Nanobody variants against an EVE domain-containing protein

The target is an EVE domain-containing protein from unclassified Candidatus Bathyarchaeota.

Target sequence: MKEGEFSPMGYILRISRDEWVKQVFDLKKYYVGVRRRWEPGLTIFFARKAEKGDSFLGFGLIENVQGLEELSEEERSECEKWGWKHALNFKNVLKFEPPLPIKETLIKEVGLRGSRLHGYRLTSEQVRSILSKAEKMCNFV

Starting nanobody, numbered sequentially rather than by an antibody scheme: QVQLVESGGGLVQAGGSLRLSCAASGSISNANEVGWYRQAPGKQRELVAAIYLGDVIIYADSVKGRFTLSRDNAKNTVYLQMNSLKPEDTAVYYCNVFLGRDYWGQGTQVTVSS

Co-folded model of the target and the binder:
């Protein structure tokens, strides 16, 4: 398969609660409600407000995607409560230590902040640039 | 289909070095991820080092400064130079390529004796 137009793209997804941070980094899972073409190979940067401003907490590479019918009854019930439609399962998730302030990345030039970044589509170049910046400024844990 | 063939594993004393090689049956230059994972008995598989989007090299904190990942795109081969080996590095090391889907080698055992 040629990788061109629909491979190495990524997205920004926000995390608003401490328990969901643990779910991502401990269980490698994110439940998502926004509608996108979720597929294996996408890079997800997890964003949250941190001490030094809005920041990327880390990233994950999607391994597979589950719809509601593929979830356990307990998972499906929780997804219905929060309006989530899919579970993204990550091959691995790596935390940035310290978190990478979004303002240190090229994403500051987009002009979007807060919730408006949720589900934001990233080009291959943007993904590489954020990863390179994280490599220079953070440890990957 | 991409087939991955690992070589270079073995037994080495602590402080020693090994170089792992992984030859791919086709081009890996456009892969989302190319690198090495490892799994010790009773533990989850973990990332060791990988090249993301053909350019950005990321190392697990536990190996940074000791391991060096490199590749030769003309030979479709990725290398892991492992220096200053510790008993904690003992594991089966797996070559991994994510190119539209996951491809894994069969694994090569690395054993570091004290």
């Amino acid at each position: 398969m040629k990788e061109g137009e629909f491979s190495p793209m990524g997205y920004i997804l926000r995390i608003s609660r401490d328990e969901w941070v643990k779910q991502v980094f401990d269980l490698k899972k994110y439940y998502v409600g926004v509608r996108r073409r979720w597929e294996p190979g996408l890079t997800i940067f997890f964003a949250r407000k941190a001490e030094k401003g809005d920041s990327f907490l880390g990233f994950g590479l999607i391994e597979n995607v589950q719809g509601l019918e593929e979830l356990s009854e307990e998972e499906r019930s929780e997804c219905e409560k929060w309006g989530w439609k899919h579970a993204l399962n990550f091959k691995n998730v790596l935390k940035f230590e310290p978190p990478l302030p979004i303002k240190e990345t090229l994403i500051k030039e987009v002009g979007l902040r807060g919730s408006r970044l949720h589900g934001y589509r990233l080009t291959s170049e943007q993904v590489r640039s954020i990863l390179s910046k994280a490599e220079k400024m953070c440890n990957f844990v | 289909q991409v087939q991955l063939v690992e070589s270079g594993g073995g037994l080495v004393q602590a402080g020693g070095s090994l170089r792992l090689s992984c030859a791919a049956s086709g081009s890996i230059s456009n892969a989302n991820e190319v690198g090495w994972y490892r799994q010790a008995p009773g533990k989850q598989r973990e990332l060791v080092a990988a090249i993301y989007l053909g350019d950005v090299i990321i190392y697990a904190d536990s190996v940074k400064g000791r391991f060096t990942l490199s590749r030769d795109n003309a030979k479709n081969t990725v290398y892991l130079q492992m220096n200053s080996l510790k008993p904690e590095d003992t594991a089966v090391y797996y070559c991994n390529v994510f190119l539209g889907r996951d491809y894994w080698g069969q694994g090569t055992q690395v054993t570091v004796s004290s």

All structures and binding effects here are computed, not measured, and may be mistaken.

1. L53P in CDR2 and N96F in CDR3 are strongly disfavored by the calculation against the starting nanobody, the initial reference. There, L53 rests against target V127 and R128, and N96 hydrogen-bonds to target K91. Proline restricts the backbone and phenylalanine cannot accept that bond, but the variant has no reliable modelled placement, so the cause is uncertain.

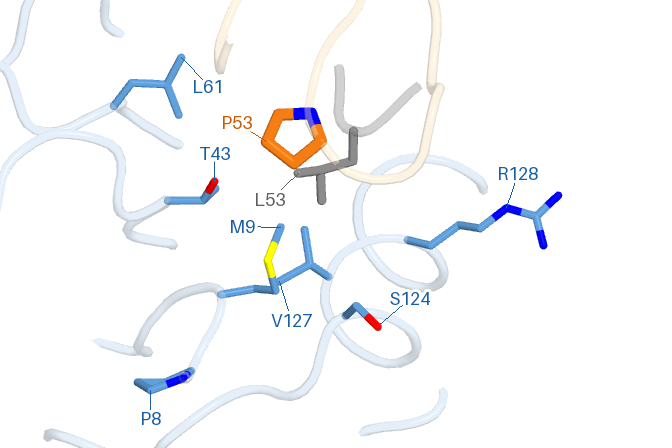
L53P near target V127 and R128, with the old side chain gray, the new one orange and target residues blue. The close-ups each come from a single predicted structure, whose polar contacts are dashed; the description keeps to bonds found in a majority of the models.

2. N32Y in CDR1 with Y52I in CDR2 comes out about level in the prediction. Y32 gives up a hydrogen bond to the backbone of target G41 but touches both G41 and M9. The smaller I52 keeps target L131 and loses F59. These differences may offset each other, and the reference stays.

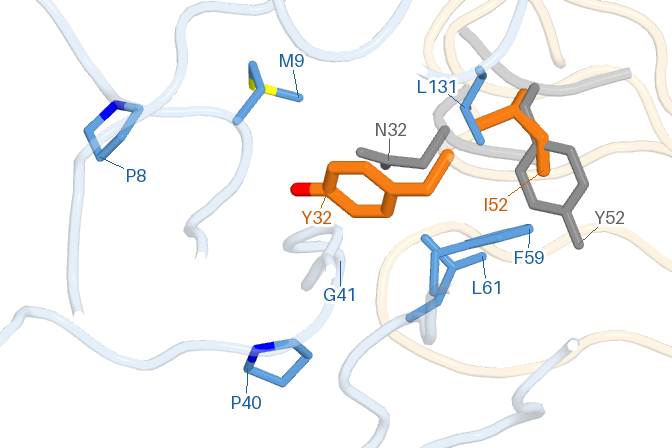
N32Y and Y52I with target M9, G41, F59 and L131.

3. E33L in CDR1 and V56I in CDR2 bring no clear predicted gain or loss, and neither is kept. L33 trades a salt bridge with target K91 for nonpolar contact with K91 and L61, while I56 meets target L131 as valine did. The salt bridge appears replaceable in this setting.

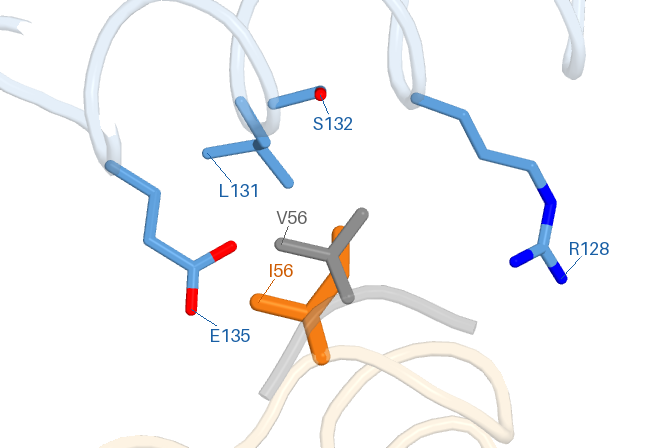
V56I beside target R128, L131, S132 and E135.

4. A31H and N32V, both in CDR1, are computed to be unfavorable. Neither residue at 31 makes a lasting target contact. V32 leaves target G41 for L61, and binder F98 loses target P40. Weaker contact with this target loop may contribute.

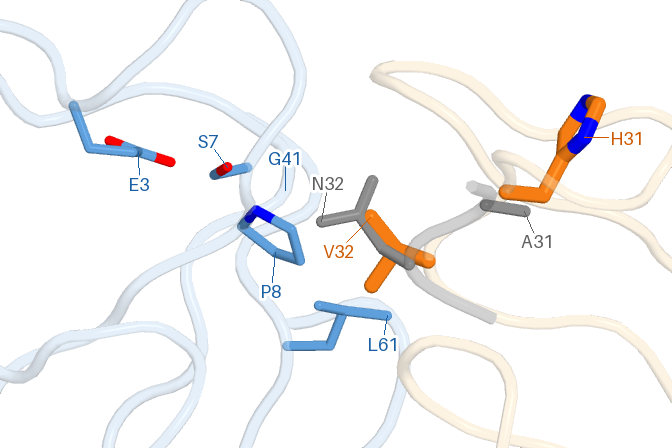
A31H and N32V near target P8, G41 and L61.

5. N32T with G100E in CDR3 comes out ahead in the prediction and becomes the reference. T32 only grazes target M9 and G41, and E100 has no steady partner where glycine brushed target P40, so direct contacts do not explain the gain. Elsewhere, binder R45 forms a salt bridge with target E63 and a backbone hydrogen bond with K28, and binder D61 bonds backbone to backbone with target F140. These may reflect a subtle resettling of the nanobody.

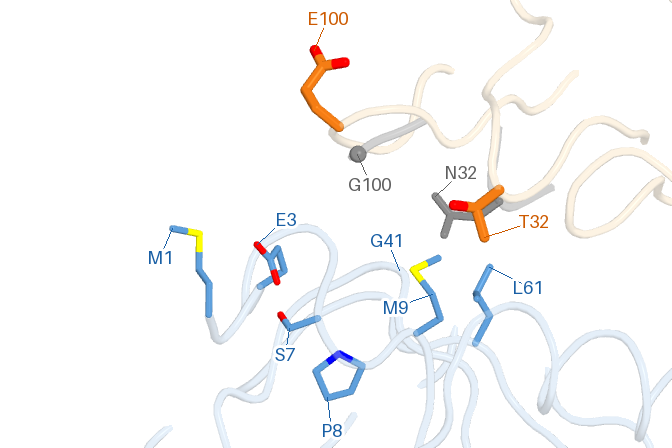
N32T and G100E near target M9, G41 and L61.

6. I58V in CDR2 with N96F gives a large predicted loss. Valine shortens a side chain that touched target F140, and phenylalanine again removes the group that bonds to target K91. No dependable complex emerges; the repeat casts suspicion on N96F without isolating it.

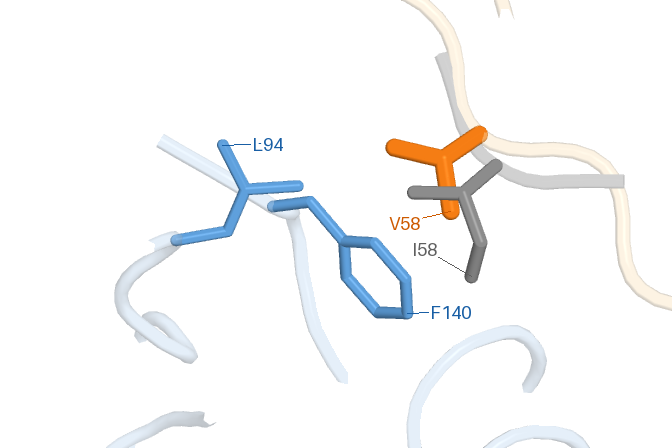
I58V beside target L94 and F140.

7. The calculation disfavors D55E and I58W, both in CDR2. E55 still touches target R128 but lacks aspartate's salt bridge to it, while W58 reaches target L94 as well as F140. The nanobody shifts, and its R45 loses target K28 and E63. The bulky indole may be accommodated at the expense of other contacts.

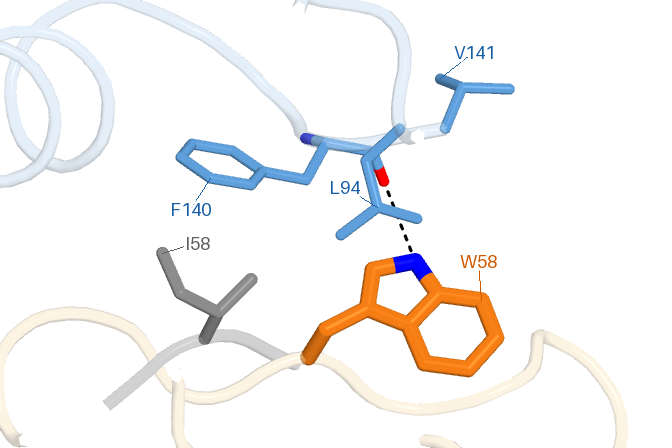
I58W beside target L94, F140 and V141.

8. T32S with D102S in CDR3 comes out behind in the prediction. S32 restores the hydrogen bond to target G41, but S102 loses the salt bridge to target K91, and binder R45 loses its links to the target. Neither the restored bond nor removing a negative charge near target E63 is enough here.

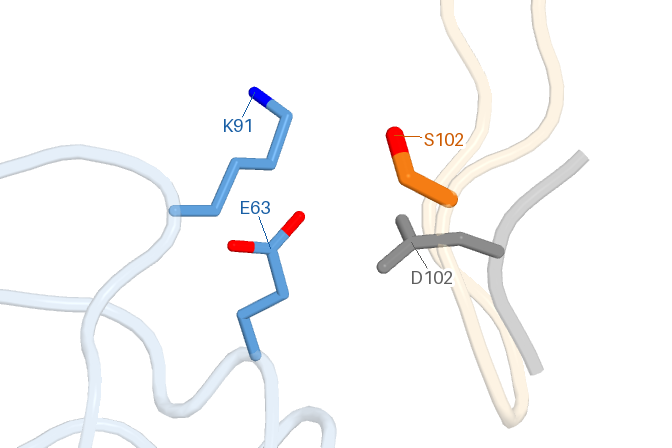
D102S with target E63 and K91.

9. L53P with V56I is computed to be highly unfavorable. P53 keeps target V127 but exchanges R128 for L131, and I56 leaves R128 while reaching target E135 and F140. The nanobody changes position. Since V56I was tolerated in variant 3, proline is the likelier cause, perhaps by constraining CDR2.

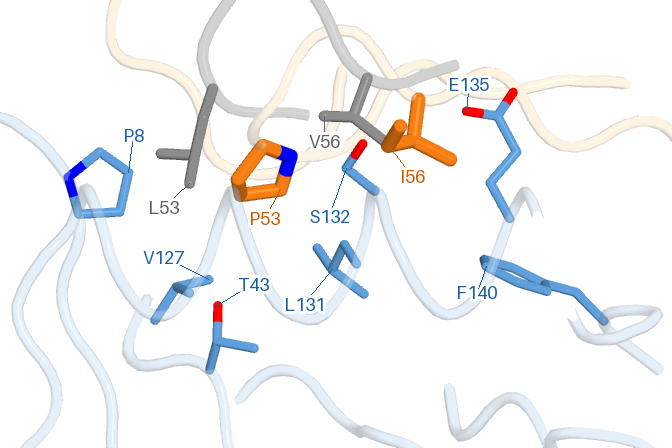
L53P and V56I with target V127, L131, E135 and F140.

10. A large predicted loss follows D55E with F98D in CDR3. E55 preserves the salt bridge to target R128, and D98 forms a new one to target K91. However, the aromatic contact with target P40 and G41 disappears, suggesting that an exposed charge pair is a poor substitute for the ring.

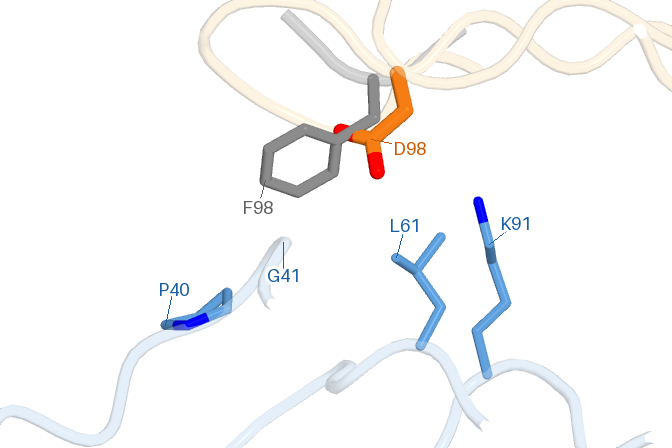
F98D with target P40, G41, L61 and K91.

11. D55F with D102N is favored by the calculation and becomes the reference, retaining T32 and E100. F55 exchanges the salt bridge to target R128 for broader contact along the helix at R128, L131 and S132. N102 gives up the salt bridge to target K91 but still touches it, and hydrogen-bonds to target E63, whose charge the aspartate shared. As the nanobody shifts, its E33 and Y37 gain hydrogen bonds to target N92 and K91 respectively, while its R45 loses K28 and E63. Both the added nonpolar surface and the relieved repulsion could help; their shares are unknown.

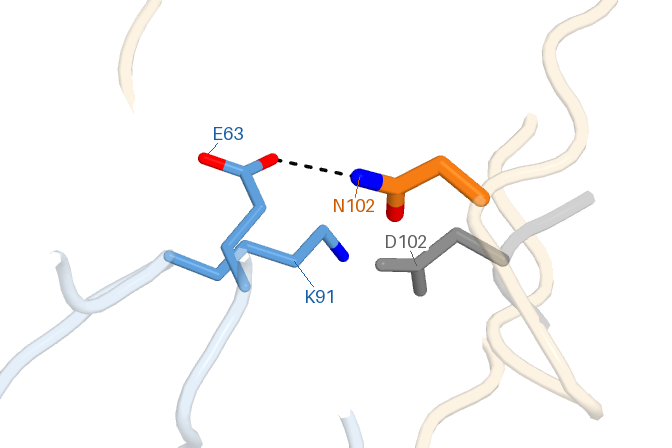
D102N with target E63 and K91.

12. Y52W with N96Y falls far behind in the prediction. W52 still covers target F59, L61 and L131 but lacks tyrosine's hydrogen bond to target T43. Y96 touches target K91 without bonding to it. Binder E33, Y37 and N102 also lose hydrogen bonds, so the larger rings seem to disturb a polar network.

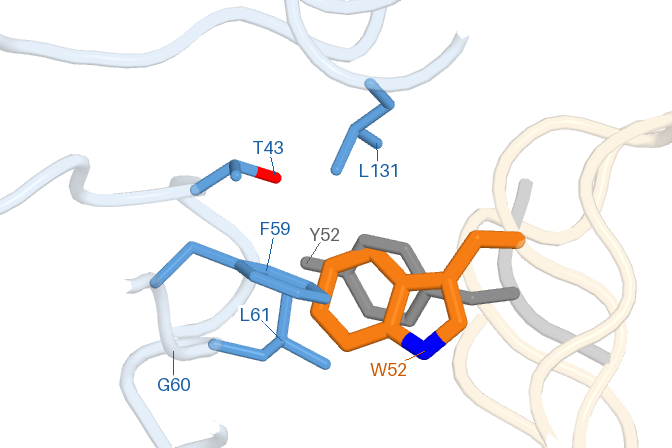
Y52W with target T43, F59, L61 and L131.

13. Y52L and N96L are strongly disfavored by the calculation. L52 keeps target F59 and L61 and touches N92, but loses T43 and L131. L96 offers target K91 only nonpolar contact, and the nanobody moves. Leucine is close to asparagine in size, so polarity may matter at 96 as well as bulk.

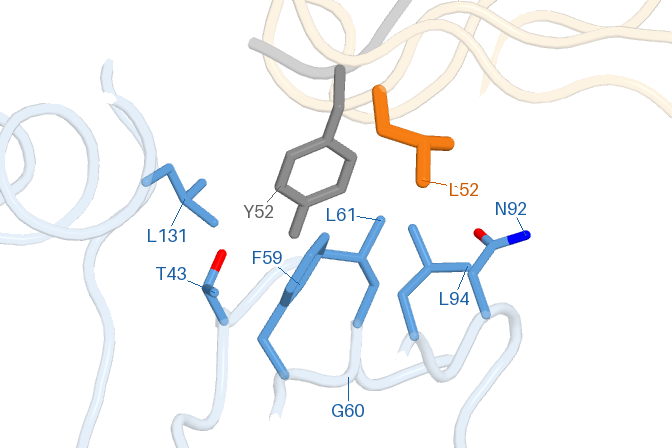
Y52L with target T43, F59, L61, N92 and L131.

14. L53G with F55E brings a large predicted loss. G53 only skims the target helix and loses the backbone hydrogen bond to R128. E55 touches target R128 without a salt bridge and no longer reaches L131 or S132. Removing both hydrophobic side chains probably leaves the helix poorly covered.

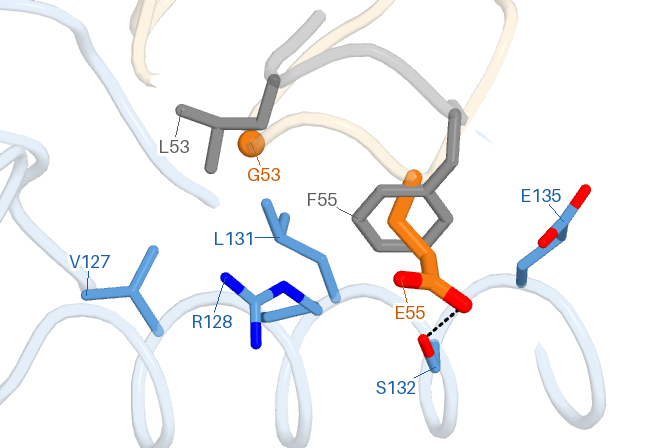
L53G and F55E with target R128, L131 and S132.

15. F98E and N102Y are computed to be very unfavorable, with no trustworthy arrangement of the complex. In the reference, F98 spans target P40, G41, L61, E63 and K91, and N102 bonds to E63. An acid near E63 or a bulky ring at 102 could each disrupt this patch, though that remains conjecture.

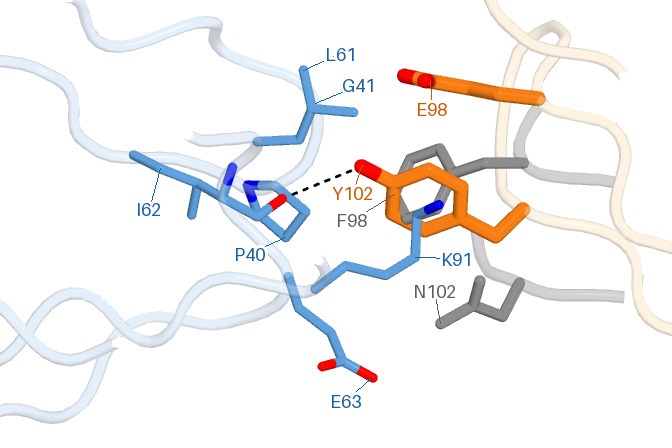
F98E and N102Y with target P40, L61, E63 and K91.

16. The prediction puts F55L with V56T far behind. L55 retains target L131 and S132 but loses R128, while the more polar T56 still meets target F140. Binder L53 loses its bond to target R128, and Y52 switches its hydrogen bond from target T43 to N92. The ring at 55 may help hold CDR2 in place.

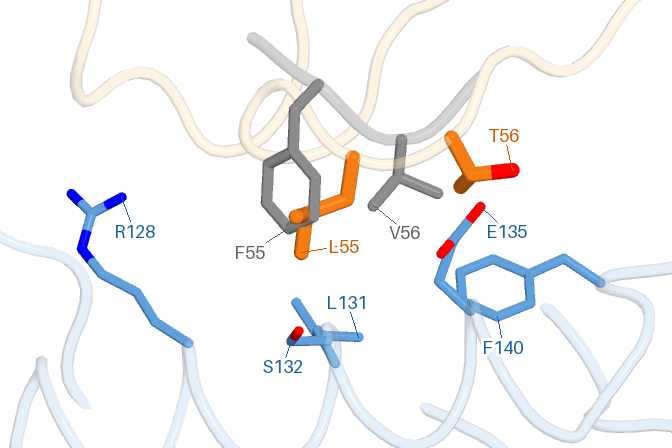
F55L and V56T with target R128, L131, S132 and F140.

17. Y52F with I57V, also in CDR2, yields a large predicted loss. Lacking the hydroxyl, F52 cannot bond to target T43; it keeps F59 and L61 but leaves L131 for N92 and L94. I57 only brushed target E135, and V57 has no steady contact. The hydroxyl is thus the likelier cause in this reference, although the starting design, which lacked that bond, tolerated isoleucine at 52.

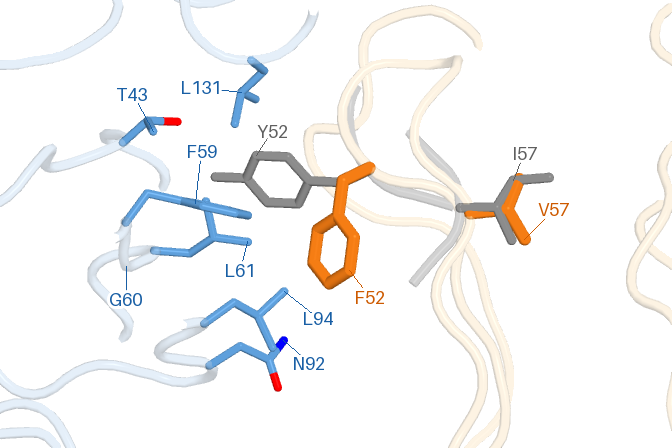
Y52F and I57V with target T43, F59, N92, L94 and L131.

18. L53V with N102Q is heavily disfavored by the calculation. V53 touches target P8, R128 and L131 but loses the backbone hydrogen bond to R128. Q102 keeps the bond to target E63 and adds one to K91. The contacts do not readily explain so large a loss, though valine's branching near the backbone may strain CDR2.

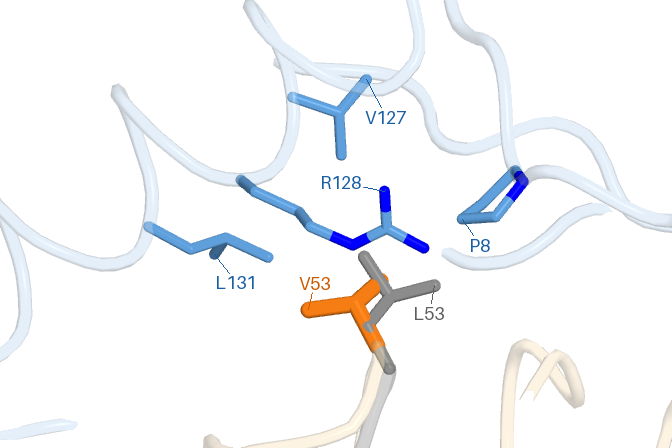
L53V with target P8, V127, R128 and L131.

The best design is variant 11, which carries N32T, D55F, G100E and D102N. It comes out far ahead of the start in the prediction, with a confidently modelled interface.

Final sequence: QVQLVESGGGLVQAGGSLRLSCAASGSISNATEVGWYRQAPGKQRELVAAIYLGFVIIYADSVKGRFTLSRDNAKNTVYLQMNSLKPEDTAVYYCNVFLERNYWGQGTQVTVSS

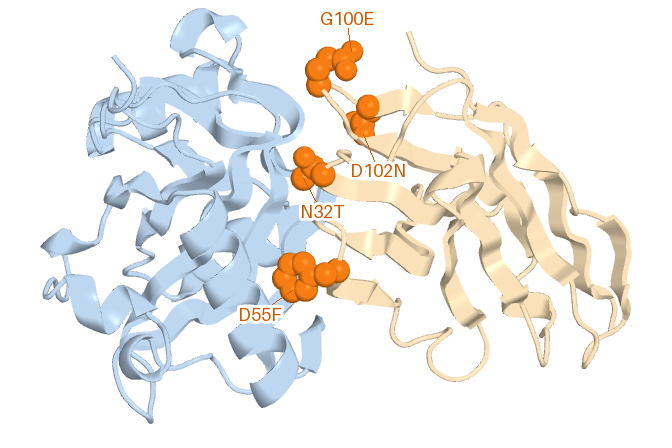
The whole final complex, with the target pale blue, the binder pale orange and side chains that differ from the start as orange spheres.

Along the target helix at R128, L131 and S132, the predictions favor hydrophobic cover from binder L53 and an aromatic F55. On the neighboring strands they favor tyrosine at binder 52, its ring against target F59 and L61 and its hydroxyl bonded to T43. Binder F98 covers target P40, G41 and L61, while binder V56 and I58 supply nonpolar contact to target F140 and L94.

Around target K91, N92 and E63, the predictions favor polar partners: binder E33, Y37 and compact asparagines at 96 and 102, although E33 appeared replaceable early on. They disfavor variants with aromatic or aliphatic replacements at binder 96, acids at 98, glutamate at 55, or proline, glycine or valine at 53, and, once the T43 bond has formed, replacements of Y52. Because every change was tested with a partner, these preferences are inferences, best supported where they recur.